# A helical minibinder against a Haliscomenobacter deaminase

The starting design is a 63-residue, three-helix minibinder set against the CMP/dCMP deaminase zinc-binding protein from Haliscomenobacter.

Target sequence: MLNSSLHPFFLRCHELAATSAELGNPPVGAVLIRDGLIIAEGLELARSSGDVTRHAEIEAIRAAVHILKTSDLSDCELITTHEPCVMCAYAIRHYRIRRVVYELAVPTVGGVSSKFPVLSDPTFWEARPVPEIHLGF

Starting binder: DDDDDDEEEYELLVYRAGIIYYAKFGHKNGLGSFEAYVEAIEVAKKMSVEELKKFIKEYLASQ

Predicted complex (target, then binder):
């Protein structure tokens, strides 16, 4: 169920997803939010670049770390079209992102719904907090 | 007339239904990935708000 305050962020994610698809990738898009403002954006570029790490979530996080000059993203929220995979979930936990909202579950490799709940399991990595997690809009 | 929230909600329902359709059917028609994405969005645009909500709800229930 979509919170209307998140509408503009998800609309932007879908613009990014369309661009990702235009470039030959799955239609995935992500933004990082701080204080109600988009501070970084990510396109899905893994297929077109040949670099498996270039998921939209990783691209957005990389840009945010660069812009903010910090590895502490605990005042940021990640808004994305798809459930973050286990790779992106690790990065989300590492950088202490406080909230993650996504629209589409990915039960094969997703960090919440798969067999490897890297994003949501509080016992996995006790030194890195589990973010607030929401499926839907 | 304040229809902006309803228009944004409809637009988001279309996009969400579209990426669901793409995930389920996008590779079955022999289209390139962008063309399959565009087709999925166009399919979603033909649905009513009620149809979109039902389609999305059924997908979420199957996860």
């Amino acid at each position: 169920m979509l919170n209307s305050s998140l509408h503009p962020f998800f609309l932007r994610c879908h613009e990014l997803a369309a661009t990702s698809a235009e470039l030959g990738n799955p239609p995935v898009g992500a933004v990082l939010i701080r204080d109600g403002l988009i501070i970084a954006e990510g396109l899905e570029l893994a297929r077109s670049s040949g670099d498996v790490t270039r998921h939209a979530e990783i691209e957005a996080i990389r840009a945010a770390v660069h812009i903010l000059k910090t590895s502490d993203l605990s005042d940021c929220e990640l808004i994305t079209t798809h459930e973050p995979c286990v790779m992106c979930a690790y990065a989300i936990r590492h950088y202490r992102i406080r909230r993650v909202v996504y629209e589409l579950a990915v039960p094969t490799v997703g960090g919440v719904s798969s067999k490897f709940p890297v994003l949501s399991d509080p016992t996995f990595w006790e030194a890195r907090p589990v973010p607030e997690i929401h499926l839907g809009f | 007339d304040d229809d902006d929230d309803d228009e944004e909600e409809y637009e988001l329902l279309v996009y969400r239904a579209g990426i669901i359709y793409y995930a389920k059917f996008g590779h079955k028609n022999g289209l390139g990935s962008f063309e399959a994405y565009v087709e999925a969005i166009e399919v979603a645009k033909k649905m009513s708000v009620e149809e979109l909500k039902k389609f999305i709800k059924e997908y979420l229930a199957s996860q």

Binder helix 1 lies along the target helix bearing H7, L11 and H14 and reaches the loop at E103 and L104. Helix 2 meets target A18, A21, E22 and P27, while helix 3 touches target L104 and A105. All structures here are modeled, and every effect on binding is a prediction, not a measurement.

Each candidate is built from, and compared with, the best design so far, called the parent sequence. Substituted positions always belong to the binder.

## Helix 1 and its flanking contacts

The first candidate substitutes R to E at position 16, I to Q at 20 and Y to F at 37. R16 rests against target E103 and F137, I20 against target L104, and Y37 against target A18, A21 and P27. Should the binder carry these substitutions, its predicted affinity falls sharply. No reliable bound arrangement emerges. A carboxylate beside target E103 may be repelled, though that change is not tested alone.

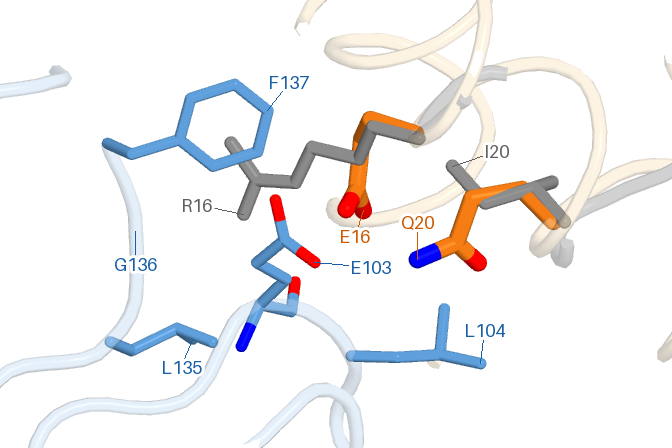
R to E at 16 and I to Q at 20, overlaid on the parent's pose near target E103, L104 and F137, with old side chains gray, new ones orange and target residues blue. The close-ups each come from a single predicted structure, whose polar contacts are dashed; some don't hold up in repeat predictions, and the text doesn't count them.

Next come L to V at position 12, S to L at 33 and Y to F at 59. L12 sits among target H7, F10 and L11, and S33 grazes target A21, G24 and N25. Y59 contacts target L104 and hydrogen-bonds to the A105 backbone. This variant shows much poorer predicted binding. Its placement is uncertain, but valine's shorter reach and the missing tyrosine hydroxyl could both contribute.

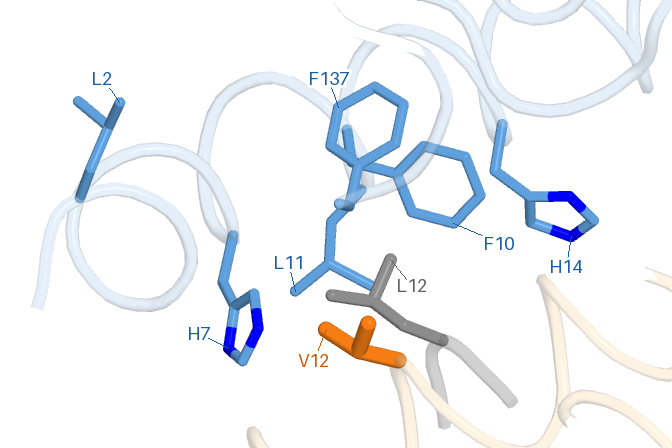
L to V at 12, near target H7, F10 and L11.

Another candidate combines E to Y at position 8, L to P at 12 and Y to Q at 37. E8 and L12 share target L11, while Y37 covers target A18, A21 and P27. Given these substitutions, predicted binding drops steeply. The model offers no dependable contacts. Proline lacks a backbone amide hydrogen and may disrupt helix 1.

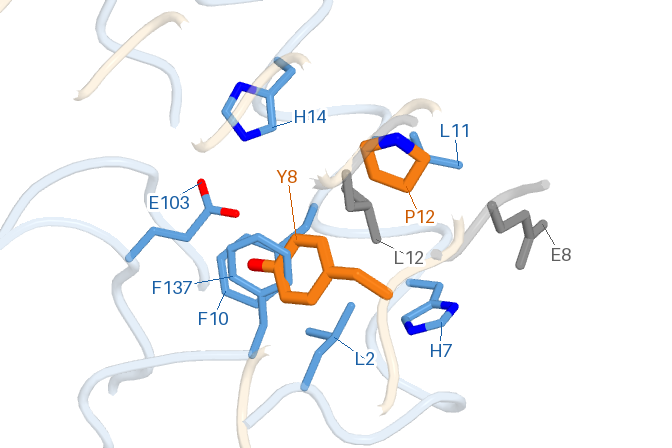
L to P at 12 and E to Y at 8, overlaid on the parent's pose near target H7, F10 and L11.

Here E to K at position 11, I to N at 19 and F to Y at 34 are examined. E11 touches target L11, I19 spans target H14 and L104, and F34 lies over target A21 and E22. Computed binding is greatly diminished. The binder finds no convincing seat, perhaps because polar asparagine is a poor replacement for isoleucine against a target leucine.

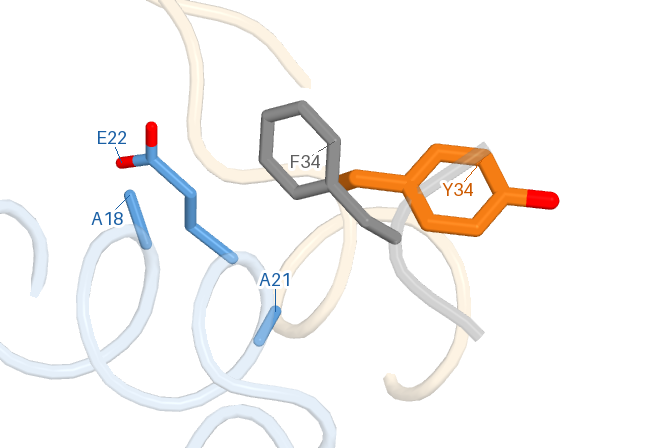
F to Y at 34, overlaid on the parent's pose near target A18, A21 and E22.

L to Y at position 12 and R to A at 16 alter the leucine against target H7, F10 and L11 and the arginine against target E103 and F137. In the model, this variant looks like a far worse binder than the parent sequence. With no trustworthy pose, one can only infer that tyrosine crowds its site or that alanine leaves a gap.

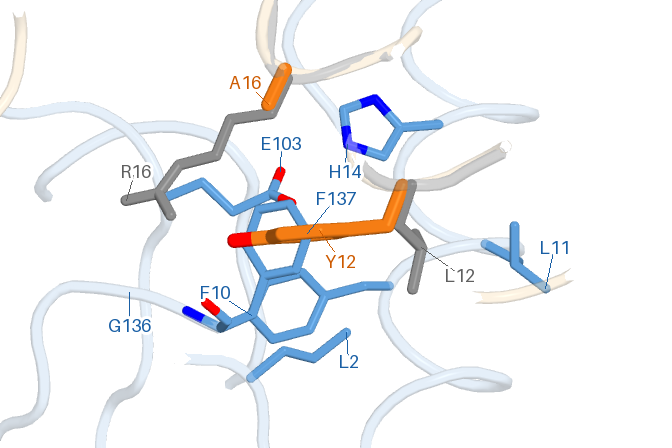
L to Y at 12 and R to A at 16, overlaid on the parent's pose near target F10, L11, E103 and F137.

The same contacts are involved in L to W at position 12 and R to H at 16, joined by F to H at 34, over target A21 and E22. Should the binder carry all three, its affinity is expected to fall a long way. The complex is not modeled with confidence. Rigid rings may fit poorly where leucine and arginine lay.

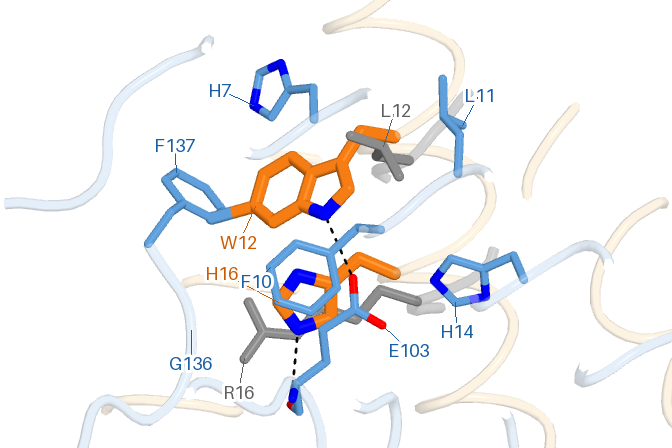
L to W at 12 and R to H at 16, near target H7, F10, E103 and F137.

## The target loops and the aromatic contacts

The next candidate has L to S at position 12, R to V at 16 and S to H at 33. L12 and R16 cover the patch around target F10 and F137, while S33 skims target G24 and N25. The variant shows far poorer computed binding. No stable placement is predicted. Serine and valine both shorten contact residues and favor helices less, which may weaken helix 1.

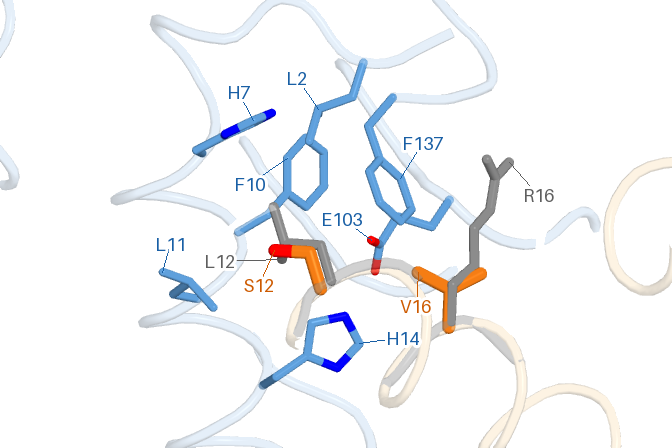
L to S at 12 and R to V at 16, overlaid on the parent's pose near target F10, L11, E103 and F137.

S to H at position 33 now comes with E to L at 9 and K to R at 57. S33 and E9 only brush the target, the latter at H7, and K57 makes no lasting contact. Predicted binding, given this set, rises, and the candidate becomes the parent sequence. H33 lies against target G24, N25 and P26, whereas L9 and R57 have no steady partners. Binder I19 gains target H82, and binder E11 slips off target L11. Histidine reaching a loop that serine hardly touched is the likeliest explanation, although it is not isolated.

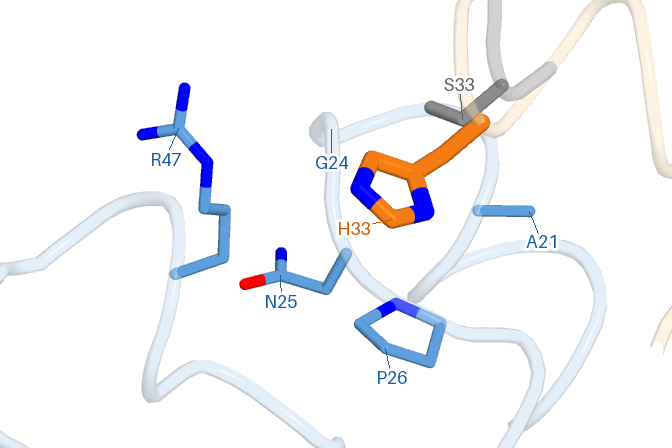
S to H at 33, near target G24, N25 and P26.

Here the substitutions are I to V at position 19, F to N at 34 and Y to L at 59. I19 contacts target H14, H82 and L104, F34 target A21 and E22, and Y59 target L104. Modeled binding is strongly diminished. N34 keeps its neighbors, but V19 retains only target H14 and L59 has no steady contact. The smaller side chains appear to leave target L104 uncovered.

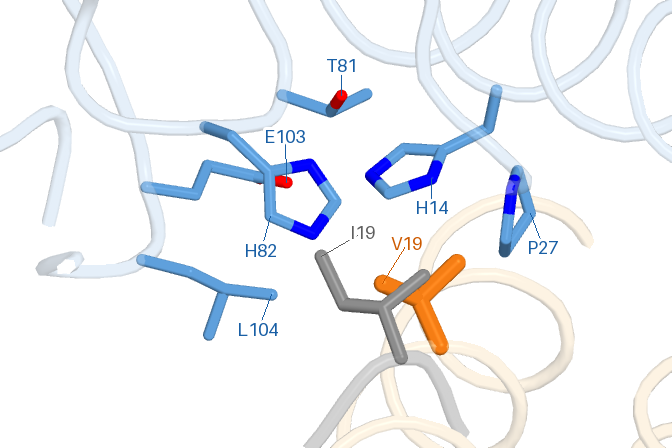
I to V at 19, near target H14, H82 and L104.

Y to M at position 15, Y to L at 22 and Y to F at 37 follow. Y15 lies on target L11 and H14, while Y22 and Y37 share target P27. By prediction, the variant looks like a much worse binder than the parent sequence. Its pose is unresolved. Aromatic faces pair well with histidine and proline rings, so losing those at 15 and 22 may matter, as may the hydroxyl at 37.

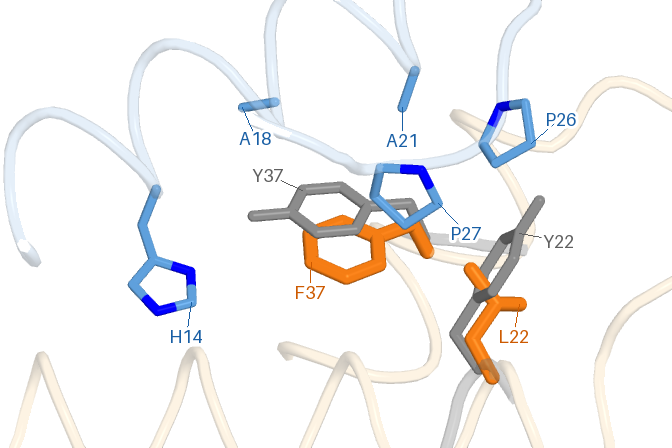
Y to F at 37 and Y to L at 22, overlaid on the parent's pose near target A18, A21 and P27.

## The target's N-terminal helix

This candidate takes E to D at position 8, L to R at 12 and Y to F at 15. E8 hydrogen-bonds to target H7, L12 contacts target H7, F10, L11 and F137, and Y15 covers target L11 and H14. Should the binder carry these changes, its computed affinity falls. D8 loses the hydrogen bond, while F15 keeps its contacts. R12 hydrogen-bonds to target H7 and forms a salt bridge with E103, but gives up target L11 and F137. The new polar links apparently do not repay what is lost.

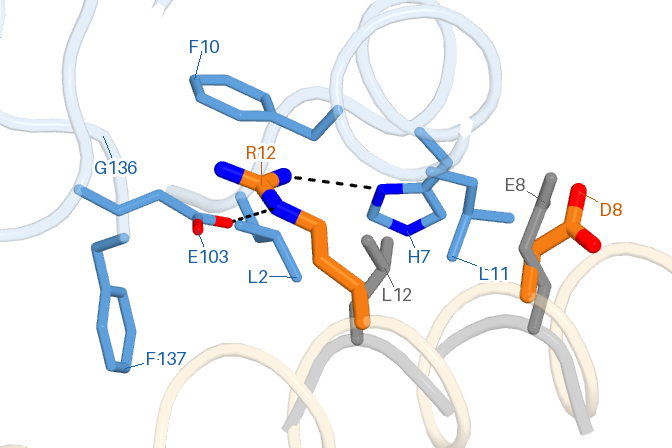
L to R at 12 and E to D at 8, near target H7, L11 and E103.

L to A at position 12 changes that same leucine, alongside L to I at 13 and Y to F at 22. L13 grazes target F137, and Y22 leans on target P27. This variant shows much poorer modeled binding. A12 no longer reaches target F10, I13 has no steady partner, and F22 stays on target P27. Binder Y15, H33 and Y37 also shed contacts, and despite gains elsewhere, this suggests a less snug seating.

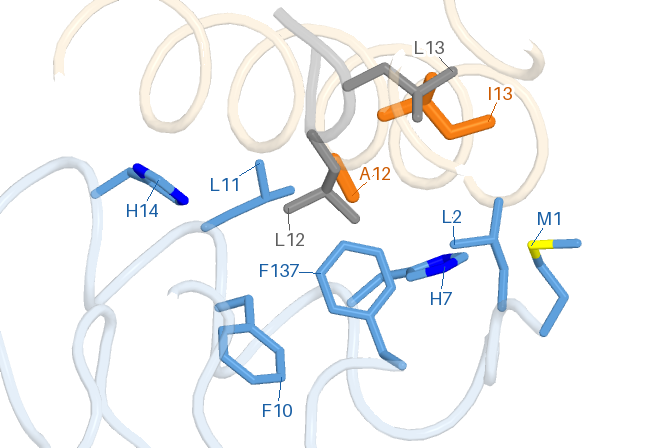
L to A at 12 and L to I at 13, near target F10, L11 and F137.

Next are L to E at position 12, Y to L at 15 and R to K at 16. L12 and Y15 share target L11, while R16 touches target F137 and hydrogen-bonds to the E103 backbone. Given these substitutions, predicted binding stays about level, and the parent sequence is kept. E12 hydrogen-bonds to target H7 but sits near the like charge of E103, and L15 holds only target H14. K16 forms a salt bridge with target E103 and a hydrogen bond to the G136 backbone. These links, with new contacts at target M1 and L2, may offset the losses.

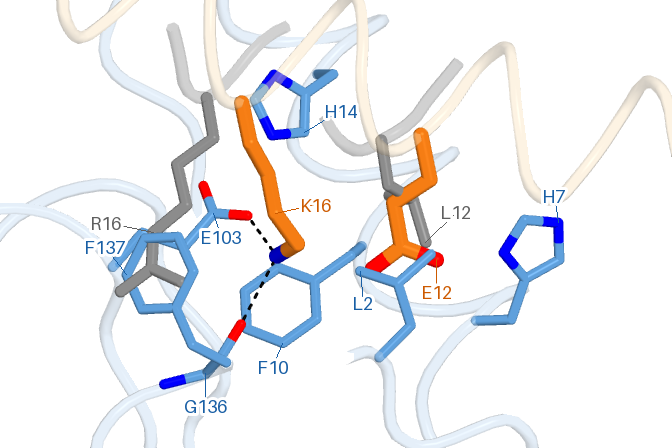
R to K at 16 and L to E at 12, near target L2, H7, E103 and G136.

## The interface rim and the helices behind it

Here E to R at position 11, F to K at 34 and L to Q at 60 are examined. E11 brushes target L11, F34 covers target A21 and E22, and L60 lightly touches target E103 and L135. Predicted binding is enhanced, and all three pass into the parent sequence. R11 forms a salt bridge with target E15, K34 forms one with target E22, and Q60 hydrogen-bonds to the backbone of target F137. Binder R16 also pairs with target E103. A better charge match with this acidic surface probably helps, though no single substitution can be credited.

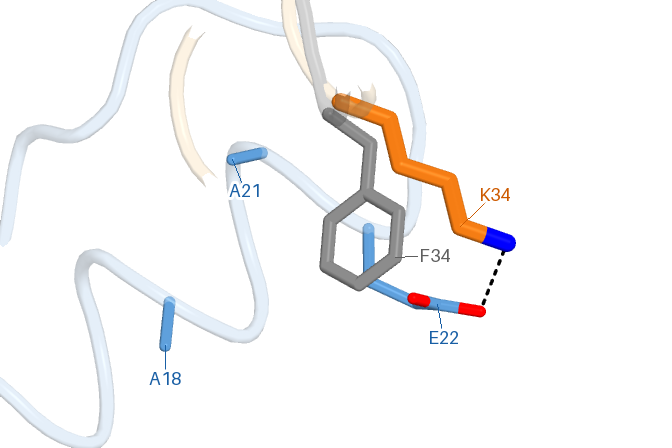
F to K at 34, near target A18, A21 and E22.

Another candidate brings D to E at position 5, Y to S at 22 and A to K at 23. D5 has no steady partner, Y22 rests on target P27, and A23 grazes target L104. The modeled variant looks like a far worse binder than the parent sequence. E5 stays free, S22 hardly reaches target P27, and K23 only skims target A105. Binder Y59 loses its links to target A105 and F137. The missing ring, or lysine displacing Y59, could be responsible.

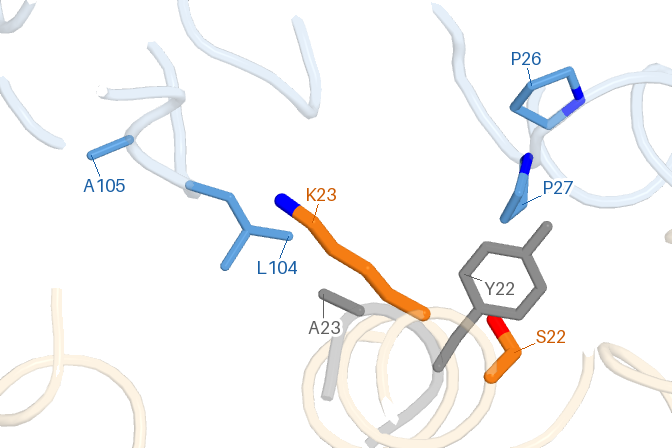
Y to S at 22 and A to K at 23, near target P27, L104 and A105.

L to F at position 12, Y to V at 15 and K to Y at 34 come together. L12 and Y15 cover target H7, F10, L11 and H14, and K34 pairs with target E22. Should the binder carry this set, its expected affinity falls sharply. No credible pose results. Tyrosine cannot keep the salt bridge, and the reshaped helix 1 face may fit badly.

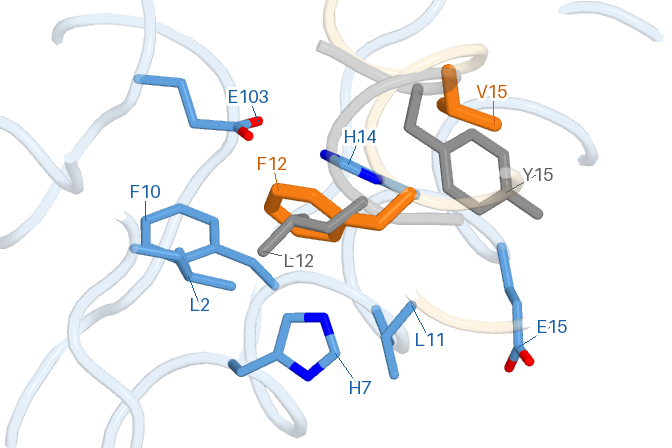
L to F at 12 and Y to V at 15, near target F10, L11 and H14.

V to A at position 38 and L to A at 52 change residues of helices 2 and 3 that have no lasting target contact. This variant shows better predicted binding and becomes the parent sequence. Neither alanine engages the target. Binder L9 gains target H7, binder E8 leaves target H7 and P8, and Y59 loses its hydrogen bond to target A105. These contacts do not explain the gain.

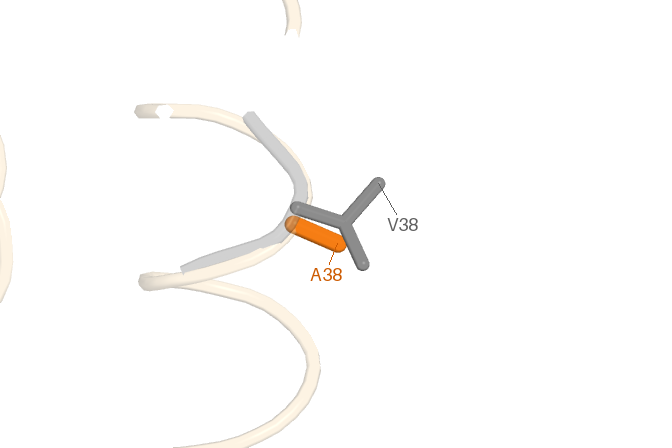
V to A at 38, with no target residue close enough to draw.

Y to F at position 15 and R to I at 16 are joined by V to K at 43. Y15 contacts target L11 and H14, R16 bonds to target E103 and the G136 backbone, and V43 has no steady partner. Computed binding, given these changes, drops steeply. F15 keeps its contacts and K43 makes none. I16 still touches target E103 and F137 but forms neither salt bridge nor hydrogen bond, and binder R11 loses its bridge to target E15. The lost polar links are a plausible cause.

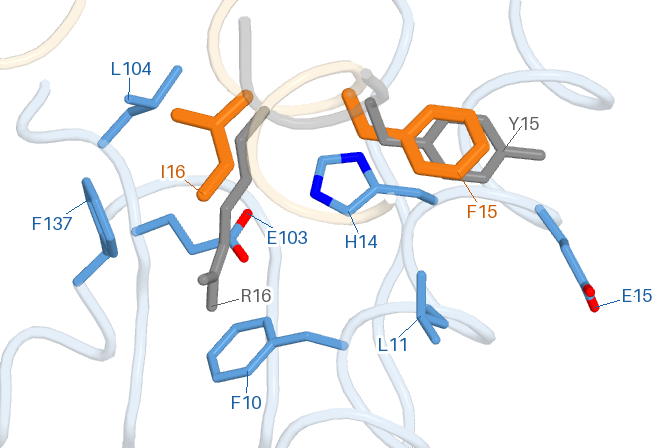
R to I at 16 and Y to F at 15, near target L11, H14, E103 and F137.

## The whole interface

The best design is the candidate with alanines at positions 38 and 52, which also inherits L9, R11, H33, K34, R57 and Q60. It is predicted to bind far better than the starting design, and its interface is modeled with confidence.

Final binder: DDDDDDEELYRLLVYRAGIIYYAKFGHKNGLGHKEAYAEAIEVAKKMSVEEAKKFIREYQASQ

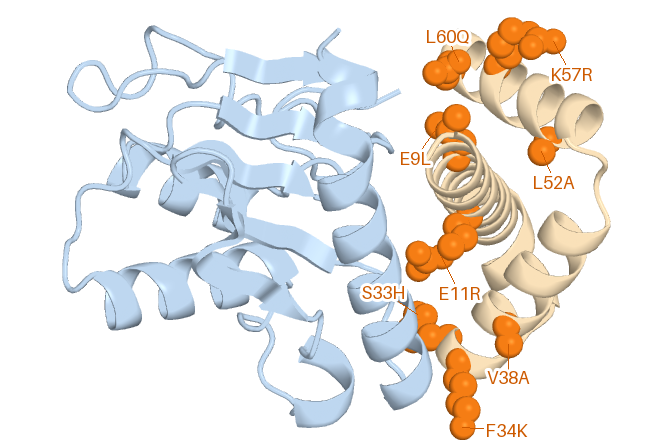
The final complex, with the target pale blue, the binder pale orange and side chains that differ from the start as orange spheres.

The predictions favor a largely nonpolar center. Binder L12 and Y15 cover the target helix from H7 to H14, I19 reaches target H82 and L104, Y22 and Y37 flank target P27, and Y59 covers target L104. Around this center they favor long, positive side chains at binder positions 11, 16 and 34, facing target E103 from 16 and target E15 and E22 from 11 and 34. Histidine suits position 33, against the target's G24 to P26 loop, and glutamine suits position 60, by target F137.

Because substitutions come in groups, the case for any one position is tentative. Even L12 and Y15 are replaceable without clear predicted cost in one combination, which keeps a positive charge at 16. The predictions argue against removing that charge, placing rings or very small residues at 12, shortening I19, or giving up the aromatic side chains at 22, 37 and 59.